The starting design was a helical minibinder of 91 residues, set against a putative bacterial tRNA (cytidine(34)-2'-O)-methyltransferase.

Target sequence: MPLNIVLIEPEIPNNTGNIGRLALATGSKLHLVKPFGFEIDDKRLKRAGLDYWQHLEVIYYDNIDEFFLKNKDAKMVLLSSYGTKTHWDIDFTDDMFLVFGKESVGLPKPLIERYKTQLFKIPLYSKSIRSLNLANAVGIVVYEGLRQIK

Starting binder sequence: PSEEERREVAVGLRKLIALLRDWRRRATDPEQKRFAGLAEEEARRDLRRGAGFEQLDDLFRIVARFLKRRRKDPQAAAALRELTALIREFR

Folding the sequences together gives this model.
Amino acid sequence: MPLNIVLIEPEIPNNTGNIGRLALATGSKLHLVKPFGFEIDDKRLKRAGLDYWQHLEVIYYDNIDEFFLKNKDAKMVLLSSYGTKTHWDIDFTDDMFLVFGKESVGLPKPLIERYKTQLFKIPLYSKSIRSLNLANAVGIVVYEGLRQIK
Amino acid sequence: PSEEERREVAVGLRKLIALLRDWRRRATDPEQKRFAGLAEEEARRDLRRGAGFEQLDDLFRIVARFLKRRRKDPQAAAALRELTALIREFR
């Protein structure tokens, strides 16, 4: 039933806070992989999502290698503009992990190479932008997942 | 996986466990000690459940990536050399 939202080294506290609200609203778990570009008690993070933070299930990892070590058996897909298939093509299942990169550069190159058959993108129909805001991207993908599995 | 596959993988996991314990003992960096301990726990879990080559390969790759990111540290470099030798035994 629940999906697993994974943020690799998130940089902007407002995005993480908004994604936390989304995770609670959708019954999803939130996985945060250090290092962060902010402190967990940052006022901006609290303002963006604090009214529901006490109900939020958040799992922390000291680094990216720890995340993959602890979840090596999980079914996961990774969101990246380097994907050749779109998020519509994901076959969502219960407890699936949805992995998103940091705001500035997305996923690290080694992950892109290692997981290239599990990369999916959100298509963009304008050449004037290169990416969506991270919180918007998460919302789009999670709700496509819920549409498929509900 | 087959009984033969489980036996071969178990040999690899036991060797990996020994490597991880030695690395954890030698390392002075708390991050390395913590990661080595976590990786050992995962290797022992795989050993108990009779994991196959796919799981062993995943574990090798994850540990190698951690070590490669820290190869300027002498203990991580030494562990990486030992891991590389171990991987070659299975490929």

All structures were predicted, and every statement about binding was computed from them rather than measured.

The binder lay with its second and third helices across the target helix bearing Asp65, Glu66 and Leu69. Binder residues Phe35, Ala39, Glu42 and Ile62 gathered around target Leu69, with charged pairs on either side. From helix 2, Arg34 reached target Asp62 and Glu66, while Glu42, Arg45, Asp46 and Arg49 faced Lys72 and Asp73 in a target loop. From helix 3, Arg65, Arg69 and Arg70 converged on target Asp65, and Asp58 and Arg61 met target Arg114. Each round mutated the best design so far, called the parent.

## Round 1: E31L

Modeling suggested that, upon E31L, the binder lost affinity for the target. Glu31, on helix 2, had formed a hydrogen bond with target Asn63. A leucine side chain cannot make that bond, which may explain why the variant could not be placed reliably. The parent was kept.

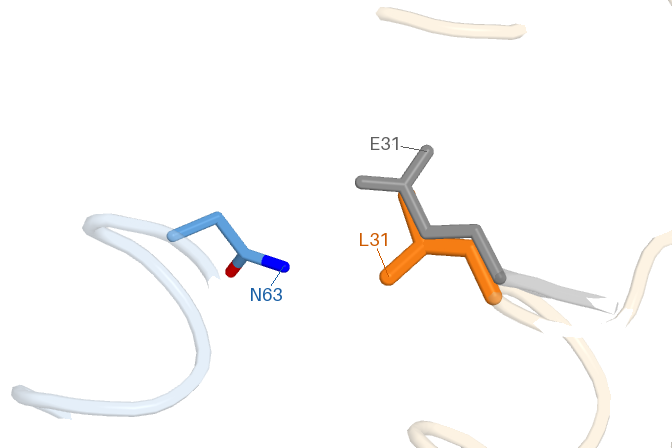
E31L beside target Asn63, with the old side chain in gray, the new one in orange and the target in blue. The close-ups each come from a single predicted structure, whose polar contacts are dashed; only those that persist from model to model count as bonds in the text.

## Round 2: R45Q

For the R45Q variant, the predicted strength of binding shrank sharply. Arg45, on helix 2, had formed a salt bridge with target Asp73 despite lying near the positive target Lys72. With neutral glutamine, no dependable binding arrangement emerged, suggesting that the attraction had outweighed the repulsion. The mutation was dropped.

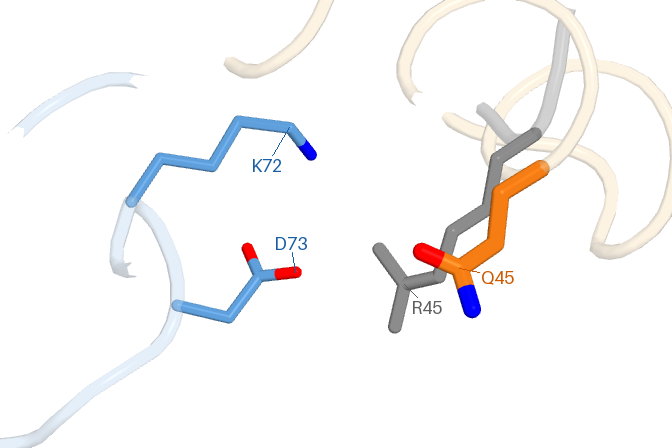
R45Q with target Lys72 and Asp73.

## Round 3: R65S

As a result of R65S, computed affinity increased greatly. On helix 3, the salt bridge from Arg65 to target Asp65 gave way to a hydrogen bond from serine. Binder Arg69 and Arg70 already engaged that carboxylate, so a small neutral donor may have relieved crowding of bulk and positive charge while preserving a polar contact. This variant became the parent.

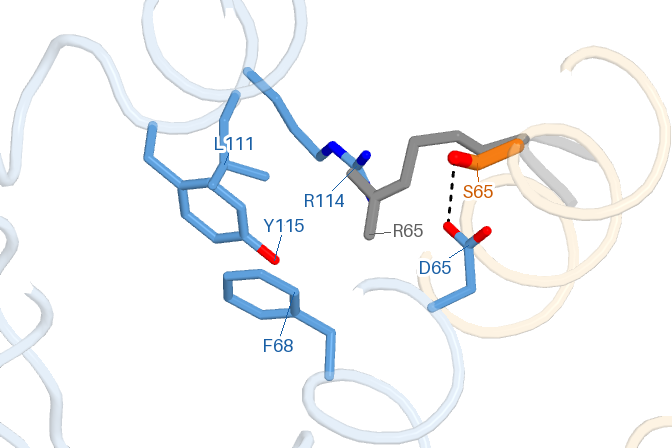
R65S with target Asp65, Phe68, Leu111, Arg114 and Tyr115.

## Round 4: R49N/F66E

Once the binder underwent R49N/F66E, its complex with the target was expected to form far less readily. Binder Arg49 had paired with target Asp73, and binder Phe66 had rested against target Asp65. The variant had no trustworthy placement. Removing a salt bridge and putting an acid beside an aspartate could both have hurt, but their effects could not be separated. Neither was retained.

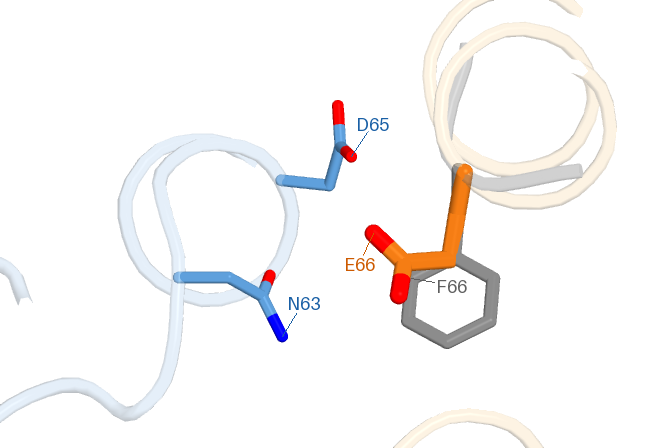
F66E near target Asn63 and Asp65, with the variant superimposed on the parent's pose.

## Round 5: F35Y/L59W

Modeling suggested that F35Y/L59W cost the binder much of its affinity. In the parent, Phe35 on helix 2 lay against target Asp65, Glu66 and Leu69, and Leu59 on helix 3 against target Lys72. The prediction left the variant's position uncertain. The added hydroxyl, the larger indole or both may have fitted poorly, and the parent stood.

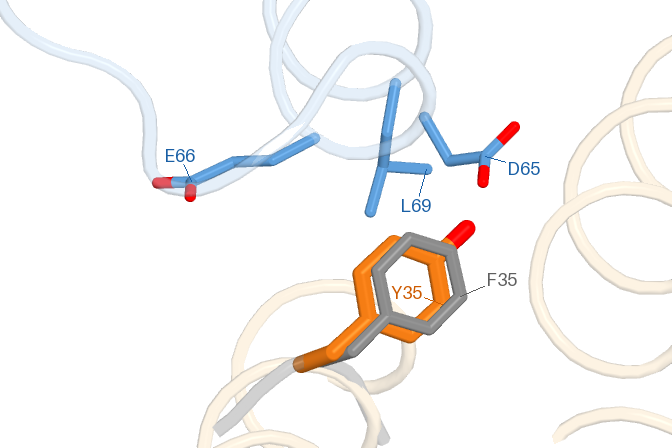
F35Y with target Asp65, Glu66 and Leu69, the variant overlaid on the parent's pose.

## Round 6: A36L

For the A36L variant, the modeled strength of binding shrank. Neither alanine nor leucine at this helix 2 position touched the target consistently, so the contacts did not explain the loss. Ala36 stayed.

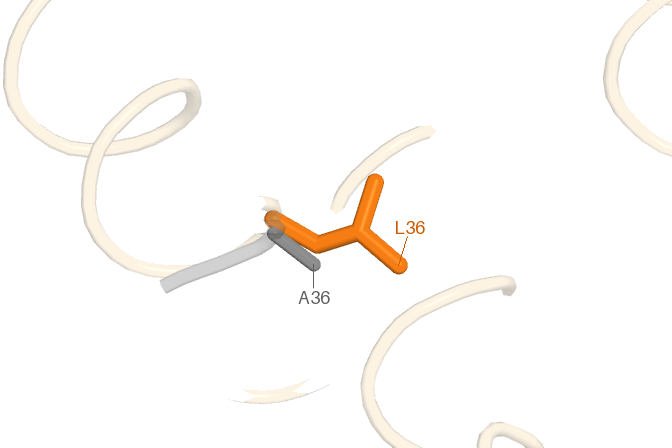
A36L, with no target residue near enough to be drawn.

## Round 7: R45A

As a result of R45A, predicted affinity decreased steeply. The salt bridge to target Asp73 disappeared, and alanine made no lasting contact in its place. Taken with R45Q, this suggested that the position needed arginine's charge and reach, since neither a polar nor a small neutral residue could substitute. Arg45 was kept.

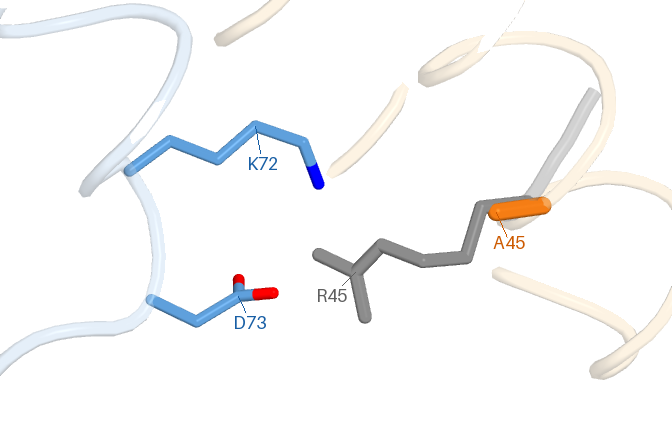
R45A opposite target Lys72 and Asp73.

## Round 8: F35Y/I62A

With F35Y/I62A in the binder, the complex was predicted to form far less readily. Binder Phe35 and Ile62 had both touched target Leu69, with Ile62 also meeting target Phe68. The variant sat differently, with Tyr35 against target Glu11, Ile12 and Ser104, and Ala62 against target Pro13. Weakened packing at the original site may have allowed the move, though neither mutation was tested alone. Both were discarded.

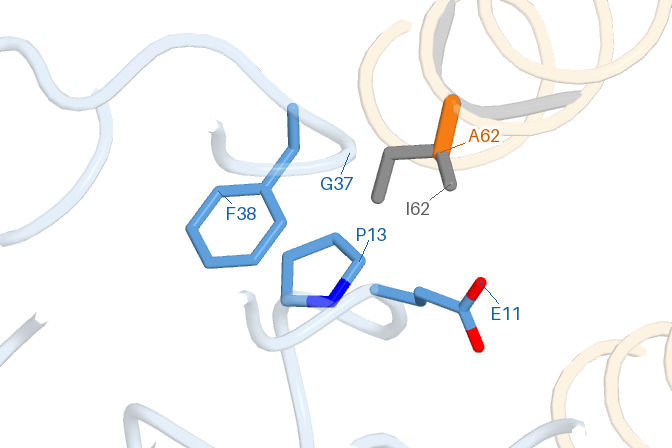
I62A with target Glu11, Pro13, Gly37 and Phe38, the old binder superimposed on the new pose.

## Round 9: R34K/D58E

Modeling suggested that, upon R34K/D58E, the binder gained affinity. On helix 2, Lys34 preserved the salt bridges to target Asp62 and Glu66 without arginine's close approach to target Lys70. On helix 3, Asp58 had no stable contact in this parent, whereas the longer Glu58 formed a salt bridge with target Arg114 and a hydrogen bond with target Tyr115. Less repulsion, better reach or both could have been responsible. The pair joined R65S in the new parent.

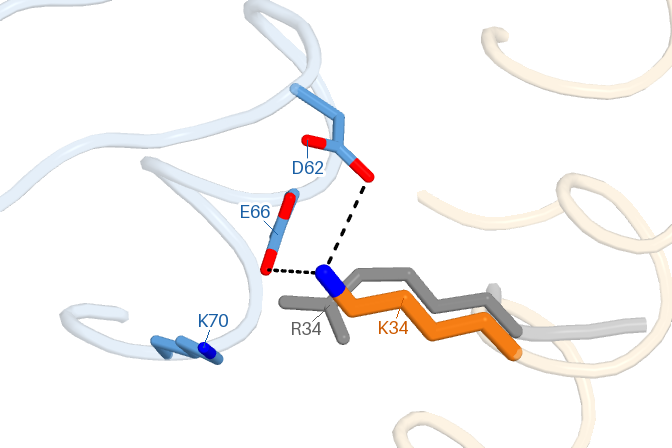
R34K with target Asp62, Glu66 and Lys70.

## Round 10: L59Q

For the L59Q variant, the computed strength of binding shrank greatly. Binder Leu59 had leaned on target Lys72, whereas glutamine only grazed that residue and target Leu69. Lysine offers a hydrocarbon stem as well as a charged tip, and leucine probably suited that stem better than a polar amide did. The parent was unchanged.

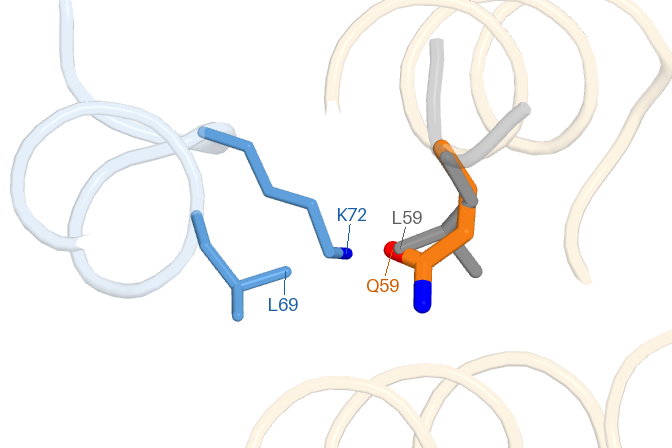
L59Q beside target Leu69 and Lys72.

## Round 11: E42L

As a result of E42L, modeled affinity decreased sharply. Binder Glu42 had lain against target Leu69 and Lys72 while pairing with the lysine's charge. Leucine kept only the Leu69 contact. Elsewhere, binder Leu38 shifted from target Glu66 to Leu69, and binder Glu58 lost its hydrogen bond to target Tyr115. Removing an acid near target Asp73 apparently did not repay these losses, and Glu42 remained.

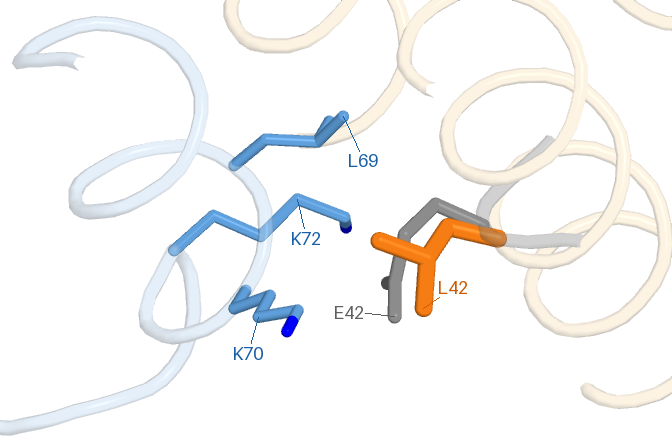
E42L with target Leu69, Lys70 and Lys72.

## Round 12: A39F

After the binder underwent A39F, its complex was expected to form much less readily. Ala39, on helix 2, had directly touched target Leu69, and the variant found no convincing fit. Where a methyl group already reached the target, there was probably no room for a phenyl ring. The mutation was set aside.

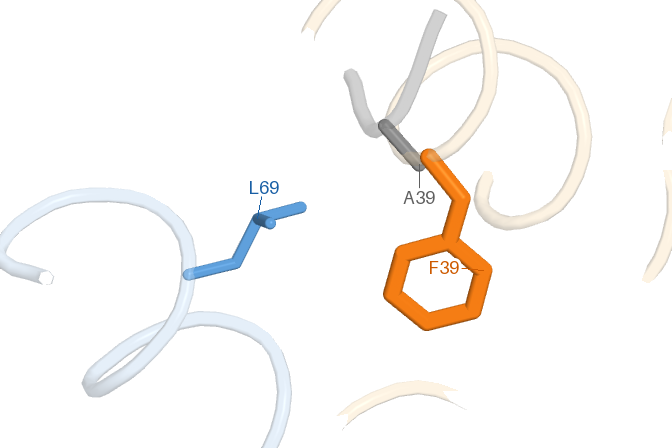
A39F facing target Leu69.

## Round 13: R61W

Modeling suggested that, upon R61W, the binder gained affinity for the target. Arg61, on helix 3, had pressed against target Arg114, bringing like charges together. Tryptophan spread across target Pro110, Leu111, Arg114 and Tyr115. Binder Asp57 also gained a salt bridge to target Arg114, and binder Glu58 settled against target Tyr115. The broad, neutral ring plausibly removed repulsion while covering a largely nonpolar patch. R61W was carried forward.

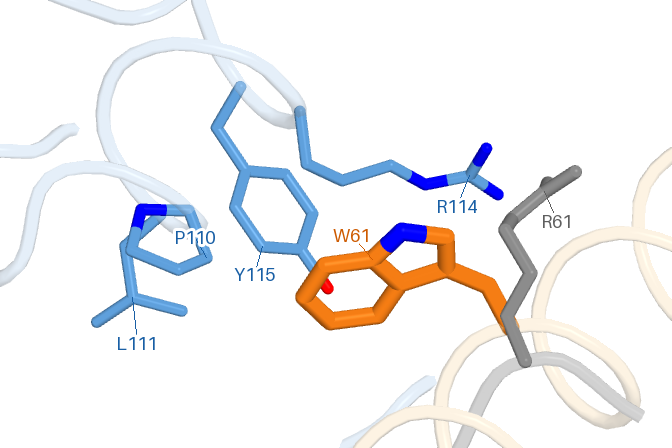
R61W with target Pro110, Leu111, Arg114 and Tyr115.

## Round 14: E42D

For the E42D variant, the predicted strength of binding persisted at about the parent's level. The shorter acid still touched target Leu69 and paired with target Lys72. Packing against that lysine passed to binder Glu58 and Ile62, while binder Ala39 lost contact with target Leu69. Beside E42L, this suggested that charge mattered more here than length. The parent kept Glu42.

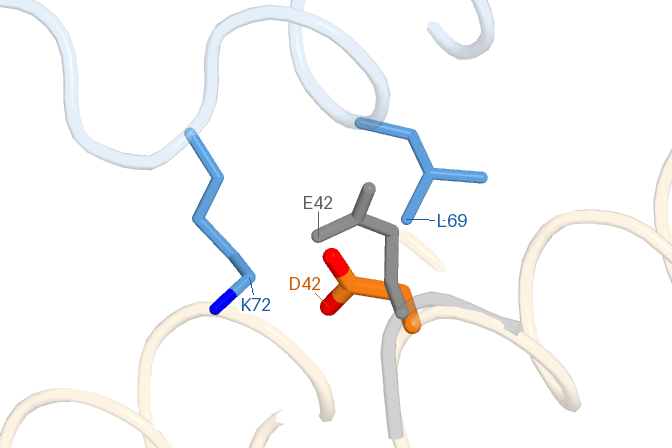
E42D next to target Leu69 and Lys72.

## Round 15: S65H

Following S65H, computed affinity roughly held. Like serine, the binder's histidine formed a hydrogen bond with target Asp65. It added packing against target Asp65 and Pro110, but binder Trp61 lost contact with target Tyr115, perhaps offsetting the gain. Small size therefore seemed unnecessary at this position, although Ser65 stayed in the parent.

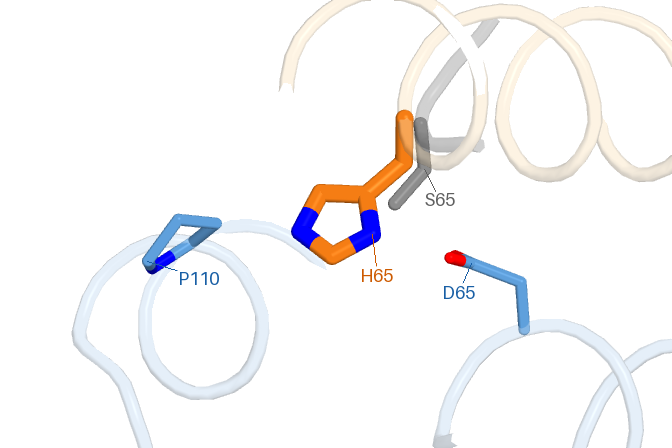
S65H with target Asp65 and Pro110.

## Round 16: D46R

With D46R in the binder, the complex was expected to form far less readily. Asp46, on helix 2, had formed a salt bridge with target Lys72, which arginine scarcely brushed. Binder Ala39 also parted from target Leu69. Some like-charge contacts eased and binder Phe66 reached target Asn63, but reversing the charge opposite a lysine probably outweighed these changes. Asp46 was retained.

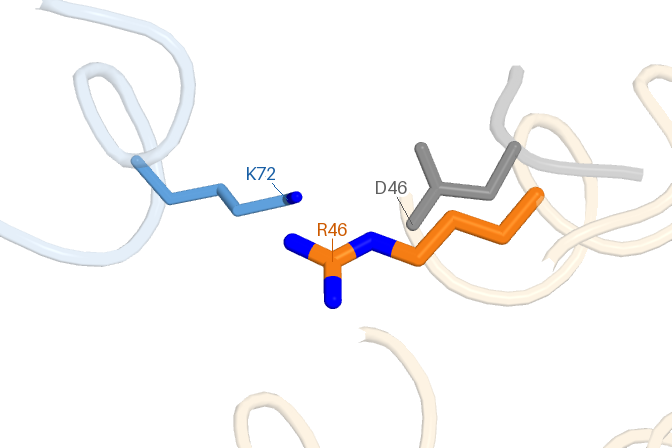
D46R opposite target Lys72.

## Round 17: I62Y

Modeling suggested that, upon I62Y, the binder lost a great deal of affinity. Tyrosine kept isoleucine's contacts with target Phe68 and Leu69, reached target Lys72 and formed a hydrogen bond with target Tyr115. However, binder Glu58 lost its polar links to target Arg114 and Tyr115, and binder Ala39 left target Leu69. The larger ring seemed to gain contacts at its neighbors' expense, and it was not adopted.

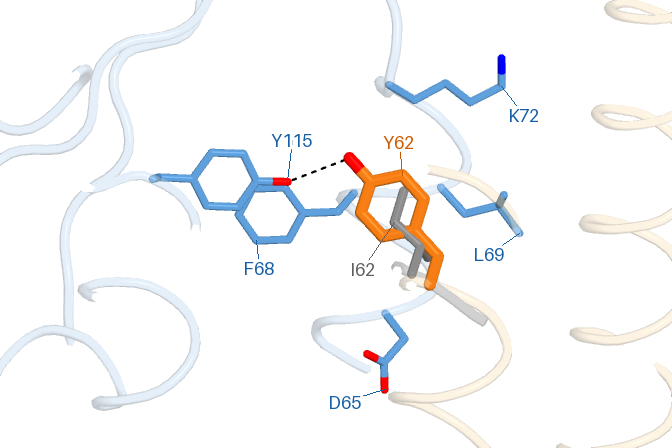
I62Y among target Asp65, Phe68, Leu69, Lys72 and Tyr115.

## The resulting design

The best design of the series carried R34K/D58E/R61W/R65S. It had a confidently modeled interface and was predicted to bind far better than the starting design.

Final binder sequence: PSEEERREVAVGLRKLIALLRDWRRRATDPEQKKFAGLAEEEARRDLRRGAGFEQLDELFWIVASFLKRRRKDPQAAAALRELTALIREFR

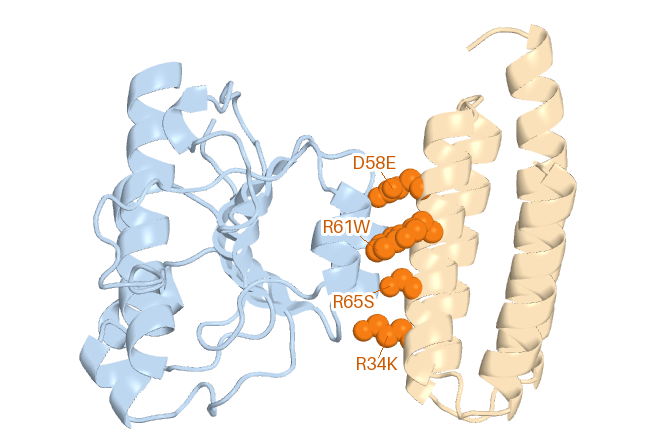
The final complex, with the target in pale blue, the binder in pale orange and the side chains of R34K/D58E/R61W/R65S as orange spheres.

The predictions favored a closely fitted nonpolar center: binder Phe35, a small Ala39 and Ile62 around target Leu69, with binder Leu59 against target Lys72. Aromatic bulk was disfavored at binder positions 39 and 62, as was a polar amide at 59. A large ring did suit position 61, where tryptophan covered target Pro110, Leu111, Arg114 and Tyr115.

Around that center, the models favored complementary charges: acids at binder positions 42 and 46 for target Lys72, and arginine at 45 for target Asp73. They preferred glutamate to leucine at binder position 31, beside target Asn63. Binder Lys34 and Glu58 were supported only as a pair, as were Arg49 and Phe66. At binder position 65, serine or histidine was preferable to yet another arginine around target Asp65. The main changes to avoid were neutralizing or reversing the charges facing the target's Lys72 and Asp73, and enlarging side chains that already fitted against its Leu69.